Researcher: The target is a DUF2591 domain-containing protein from Massilia, possibly just one domain of it: MLTIADLETLARTRLREATALFIAKEYSGSAYLSGYAVELTLKGKICMVLNWEGFPETRSEFNGLQSFKIHDLEILAFLAGLTHVLGTKYVQAWSDVTGWSPDDRYRRPGSLNAAYAKKMLAAASLLVSRL

The starting nanobody is: EVQLVESGGGVVQPGGSLRLSCAASGFTFSDYWMSWVRQAPGKGPEWVSSILQVEGIALYADSVKGRFTISRDNSKNTLYLQMNSLRPEDTALYYCARDNPEGDLFDFDYSSQGTLVTVSS

Computed backbone of the complex, before any changes:
Amino acid sequence: MLTIADLETLARTRLREATALFIAKEYSGSAYLSGYAVELTLKGKICMVLNWEGFPETRSEFNGLQSFKIHDLEILAFLAGLTHVLGTKYVQAWSDVTGWSPDDRYRRPGSLNAAYAKKMLAAASLLVSRL
Amino acid sequence: EVQLVESGGGVVQPGGSLRLSCAASGFTFSDYWMSWVRQAPGKGPEWVSSILQVEGIALYADSVKGRFTISRDNSKNTLYLQMNSLRPEDTALYYCARDNPEGDLFDFDYSSQGTLVTVSS
Repeated sequence: MLTIADLETLARTRLREATALFIAKEYSGSAYLSGYAVELTLKGKICMVLNWEGFPETRSEFNGLQSFKIHDLEILAFLAGLTHVLGTKYVQAWSDVTGWSPDDRYRRPGSLNAAYAKKMLAAASLLVSRL
Repeated sequence: EVQLVESGGGVVQPGGSLRLSCAASGFTFSDYWMSWVRQAPGKGPEWVSSILQVEGIALYADSVKGRFTISRDNSKNTLYLQMNSLRPEDTALYYCARDNPEGDLFDFDYSSQGTLVTVSS
């Protein structure tokens, strides 16, 4: 089980790692980790909405909770009750990140440019700070 | 109108410390990456450090890592640069800048006028 505090710490850690990769011009890795920072933040918000102390992480903890074993940011935002605020107040940042998927780990080196990675990192940084 | 006003420059001896401040107004400070840039006499601008919207997540040029610390206080709309172990090569005009979220890496849409830091014996 990942506590709400664990999820917040992990989200900030992913963001620091994404920032370091961005400076090193490892844009695909930077964008990949930026998306996970947003995912972890949304999972923390799901815990708050459901009054959970933490999010499931092991196979046994997911028993009966398979619908929460997902990486789709739009579904996580829906489960967190954040669809409206993300579609209005944070619409630009949300638009920049919603195409993210764990499958981005299979992107070839050099397949993403600096502009795309900066948009992902900036949007993730904003959402981690404001959600 | 966006305004950035820096302060804290001066003359210090090598090994000394200074703390720069940058007061921001006319925009939502907490929504933006903020940066410090310096320009030594006769040289072009050199990026020094940036801080993301999330407090404590910062980037540093190799030349200042371990000596300089960028920070922000979003409740006071203020950016800081703590400069320790200063060297003569740190002598420059220092200014703060707001990141252009639509621009390329280190593209700034607004900057302050600058405060002079002189490191000399």

How does it sit?

Modeller: Mostly against helices. Numbering each chain sequentially, binder Trp33, Leu52 and Gln53 cover target Leu121, Ala122, Ser125 and Leu126. Binder Val54, Ile57 and Leu59 lie along the target helix bearing Arg12 through Ile23, while binder Asp31 and Asp99 form salt bridges to target Arg130 and Lys118, respectively. Every structure and effect on binding here is computed, not measured.

Researcher: What happens with asparagine in place of the binder's Asp31 and glutamate in place of Asp99?

Modeller: Predicted affinity decreases. Asparagine lacks the charge that pairs with target Arg130, and the longer glutamate may meet Lys118 awkwardly. The mutant has no reliable pose, so these are inferences.

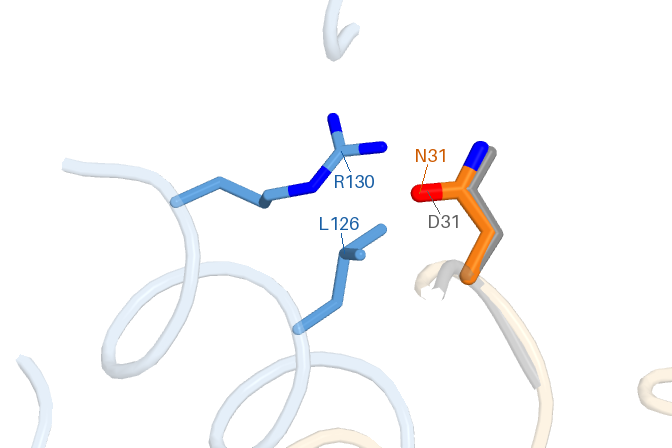
Asparagine in place of Asp31, overlaid on the earlier pose near target Leu126 and Arg130, with the old side chain gray, the new orange and target residues blue. Dashes in these pictures mark polar contacts in a single prediction; the text goes by what most predictions agree on, which may be fewer bonds.

Researcher: The starting design stays as the template, our running best. What about proline in place of Trp33 and aspartate in place of Leu52?

Modeller: The modelled interaction gets much weaker. Tryptophan covers target Leu121 and Ala122, and leucine rests against Ser125. New contacts are uncertain, but proline offers less surface, and aspartate may bury a charge.

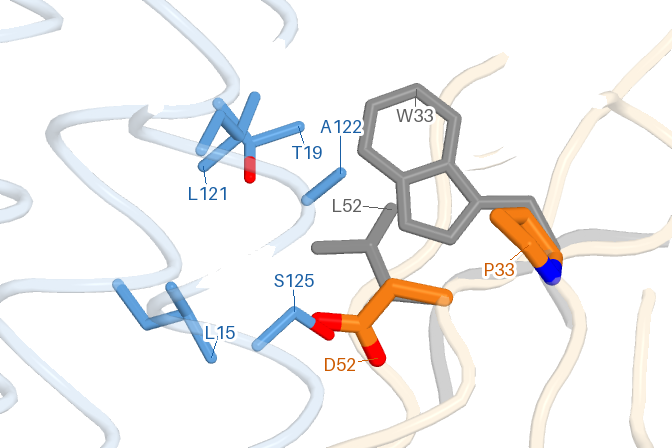
Proline in place of Trp33 and aspartate in place of Leu52, overlaid on the earlier pose near target Leu121, Ala122 and Ser125.

Researcher: Glutamine in place of Val54 and tyrosine in place of Ile57?

Modeller: This mutant underperforms in silico and cannot be placed confidently. Valine nestles among target Arg12, Leu15, Ser125, Val128 and Ser129, while isoleucine meets Leu15 and Arg16. Larger, more polar replacements may fit poorly.

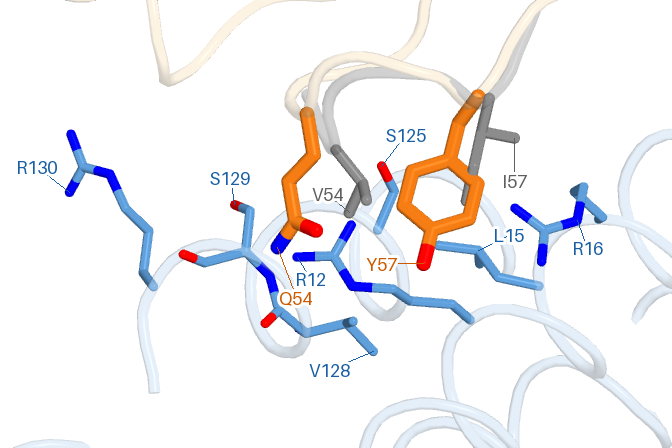
Glutamine in place of Val54 and tyrosine in place of Ile57, overlaid on the earlier pose near target Arg12, Leu15 and Arg16.

Researcher: Tyrosine in place of Val54 and glutamate in place of Ile57?

Modeller: These edits are predicted to weaken binding. Glutamate could in principle pair with target Arg16, but no dependable pose supports that. Both edits may disturb the aliphatic packing around target Leu15.

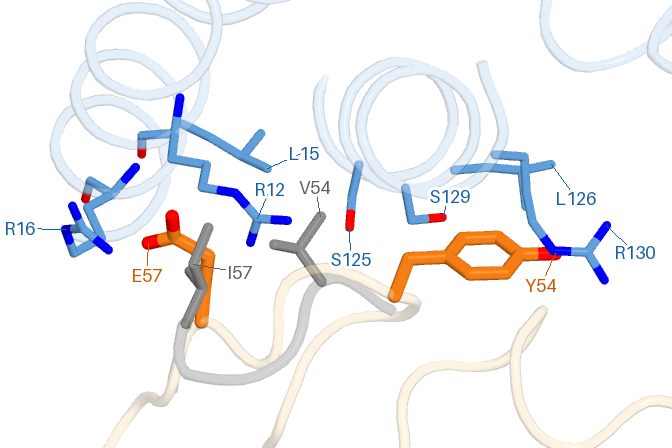
Tyrosine in place of Val54 and glutamate in place of Ile57, overlaid on the earlier pose near target Arg12, Leu15 and Arg16.

Researcher: Isoleucine in place of both Gln53 and Val54?

Modeller: Predicted affinity decreases sharply, and the pose is unresolved. Glutamine hydrogen-bonds to target Ser125 and touches Leu126. A branched, nonpolar replacement may suit that spot badly, though the two edits cannot be separated.

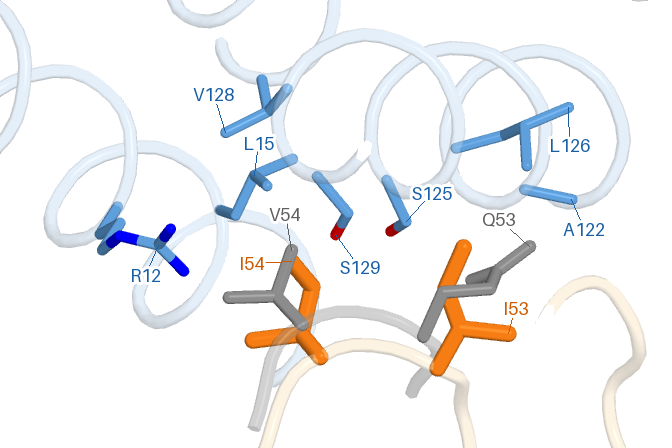
Isoleucine in place of Gln53 and Val54, near target Ser125, Leu126 and Val128.

Researcher: Asparagine in place of Gln53 and methionine in place of Pro101?

Modeller: Predicted affinity is essentially unchanged, so the template stays. The shorter asparagine still touches target Ser125 but loses the hydrogen bonds and the Leu126 contact. Proline only grazes target Lys118, whereas methionine lies against Ala122, perhaps compensating.

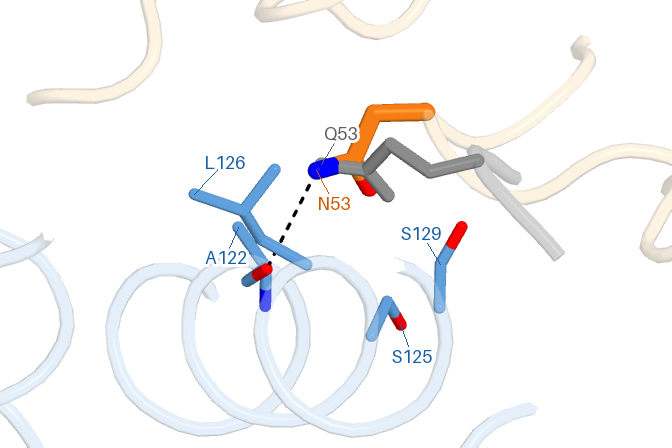
Asparagine in place of Gln53, near target Ser125 and Leu126.

Researcher: Tyrosine in place of both Val54 and Glu55?

Modeller: The pair is predicted to impair binding severely. Glu55 has no lasting target contact, but Val54 is closely surrounded, so a ring there may crowd the helices. No trustworthy pose confirms this.

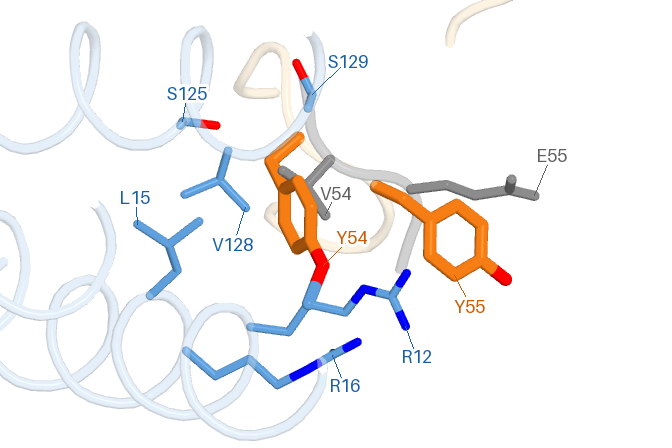
Tyrosine in place of Val54 and Glu55, near target Arg12, Leu15 and Val128.

Researcher: Alanine in place of Ile57 and glutamate in place of Leu105?

Modeller: The modelled interaction gets weaker, with no clear placement. Alanine probably gives up packing against target Leu15 and Arg16. Leucine touches target Phe22, but what glutamate does in this mutant is unknown.

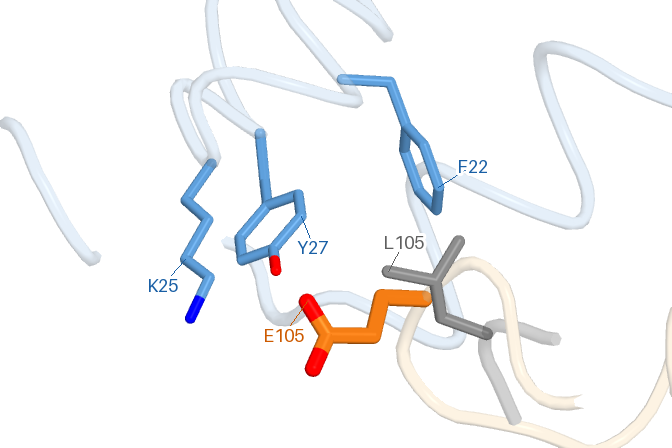
Glutamate in place of Leu105, near target Phe22, Lys25 and Tyr27.

Researcher: Arginine in place of Trp33 and tyrosine in place of Ile57?

Modeller: This mutant underperforms badly in silico. Its contacts are uncertain, but arginine would bring charge to nonpolar target Leu121 and Ala122, and tyrosine may not reproduce isoleucine's fit against Leu15 and Arg16.

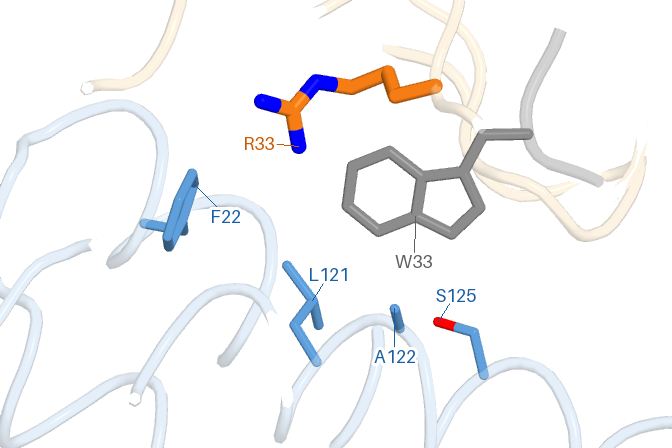
Arginine in place of Trp33, near target Leu121 and Ala122.

Researcher: Glycine in place of Asp99 and glutamate in place of Gly103?

Modeller: Predicted affinity decreases greatly, and no convincing pose emerges. Both original residues hold target Lys118, through a salt bridge and a backbone hydrogen bond, respectively. The edits remove that acid and may reshape the loop.

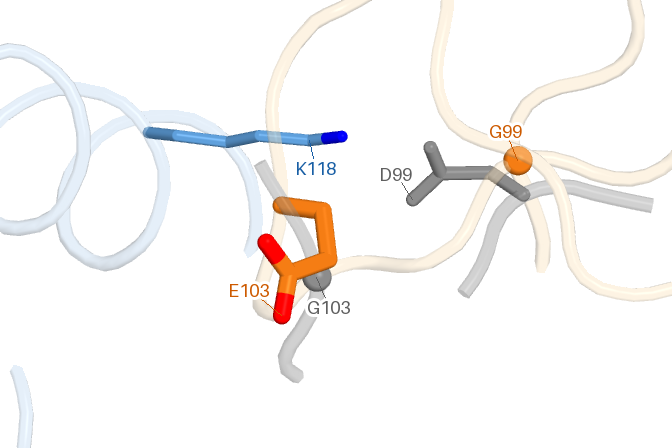
Glycine in place of Asp99 and glutamate in place of Gly103, near target Lys118.

Researcher: Methionine in place of Gln53 and aspartate in place of Gly103?

Modeller: Together they are predicted to weaken binding considerably. Methionine cannot match glutamine's hydrogen bonding to target Ser125, and the loop may need glycine's flexibility around Lys118. Without a settled pose, both explanations are tentative.

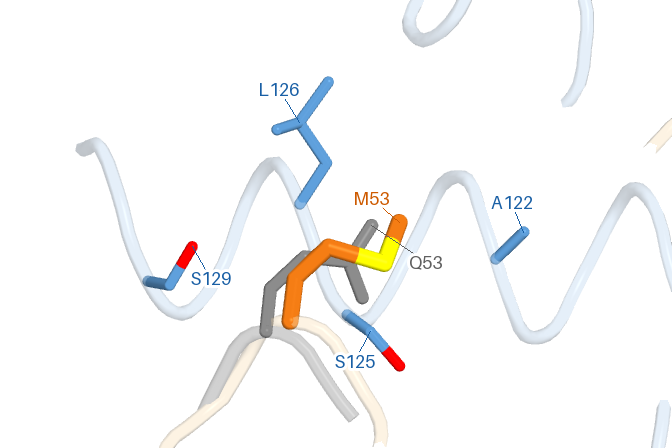
Methionine in place of Gln53, near target Ser125 and Leu126.

Researcher: Isoleucine in place of Val54 and glutamate in place of Leu105?

Modeller: This mutant outperforms the template in silico and replaces it. Isoleucine keeps valine's contacts with target Arg12, Val128 and Ser129, but not Leu15 or Ser125. Glutamate trades leucine's packing against target Phe22 for a backbone hydrogen bond to Lys118. Binder Phe106 now meets target Ile23, while binder Gln53 loses its backbone bond to Ser125.

The new loop contacts may outweigh the losses, but neither edit earns the credit alone. Each also appears in an earlier underperforming pair, so a pair's result need not describe both members.

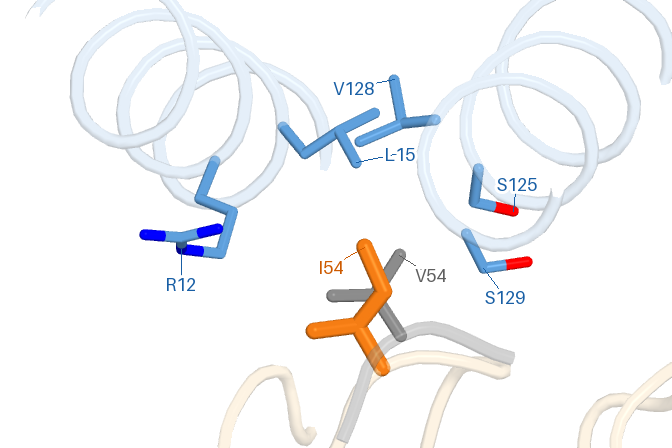
Isoleucine in place of Val54, near target Arg12, Val128 and Ser129.

Researcher: On that template, methionine in place of Leu59 and glycine in place of Pro101?

Modeller: The modelled interaction gets stronger, and both edits join the template. Methionine touches target Thr19 and Ile23 as leucine does, and glycine, like proline, only brushes the target. A backbone hydrogen bond to target Lys118 shifts from binder Asn100 to Glu102. Glycine may let the loop settle, but the contacts do not clearly explain the gain.

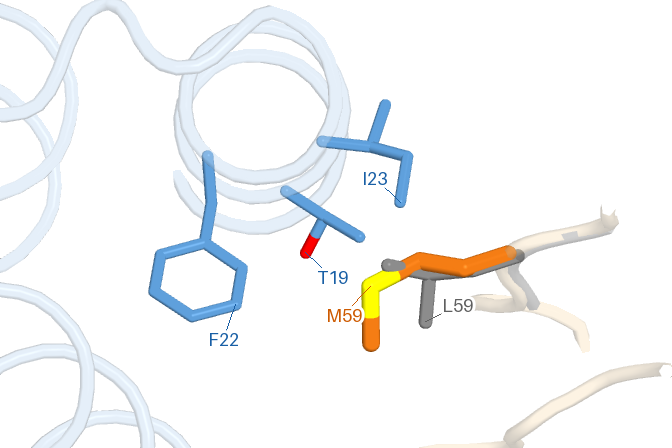
Methionine in place of Leu59, near target Thr19, Phe22 and Ile23.

Researcher: Lysine in place of Leu52 and aspartate in place of Glu105?

Modeller: Predicted affinity decreases steeply, leaving the pose in doubt. In this template, leucine meets target Leu121 and Ser125, while glutamate touches Phe22, hydrogen-bonds to Tyr27 and keeps its backbone bond to Lys118. Lysine may bury a charge, and aspartate may fall short of Tyr27.

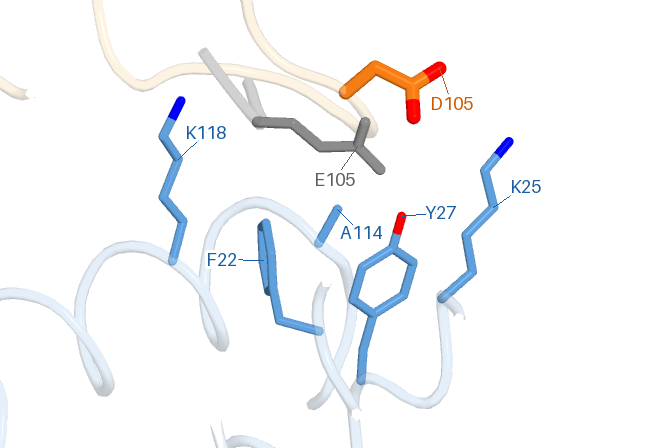
Aspartate in place of Glu105, near target Phe22, Tyr27 and Lys118.

Researcher: Threonine in place of Leu52 and leucine in place of Gln53?

Modeller: The modelled interaction gets far weaker. Placement is unreliable, but the smaller threonine probably loses packing against target Leu121, and leucine's side chain cannot hydrogen-bond to Ser125.

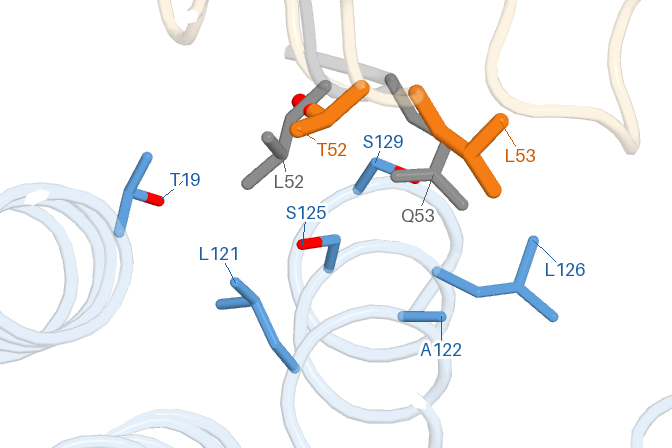
Threonine in place of Leu52 and leucine in place of Gln53, near target Leu121, Ser125 and Leu126.

Researcher: Which design is best overall?

Modeller: The one with isoleucine in place of Val54, methionine in place of Leu59, glycine in place of Pro101 and glutamate in place of Leu105: EVQLVESGGGVVQPGGSLRLSCAASGFTFSDYWMSWVRQAPGKGPEWVSSILQIEGIAMYADSVKGRFTISRDNSKNTLYLQMNSLRPEDTALYYCARDNGEGDEFDFDYSSQGTLVTVSS

It far outperforms the start in silico, with moderate confidence in its predicted interface.

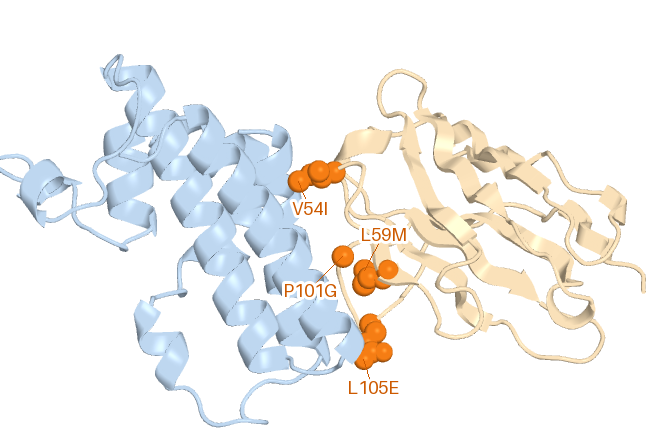
The final complex, with the target pale blue, the binder pale orange and side chains that differ from the start as orange spheres.

Researcher: What does this target want from a binder?

Modeller: The predictions favor nonpolar packing along its helices: binder Trp33 and Leu52 over target Leu121, an aliphatic residue at binder position 54 against target Val128, and binder Ile57, Met59 and Phe106 along target Leu15 through Ile23.

They also favor polar anchors: binder Asp31 for target Arg130, binder Gln53 for target Ser125, binder Glu105 for target Tyr27, and binder Asp99 with the following loop's backbone for target Lys118.

Because the edits come in pairs, the cautions are inferences. The predictions disfavor charge at binder positions 33 and 52, tyrosine at 54 or 57, nonpolar side chains at 53, and acids in place of Gly103.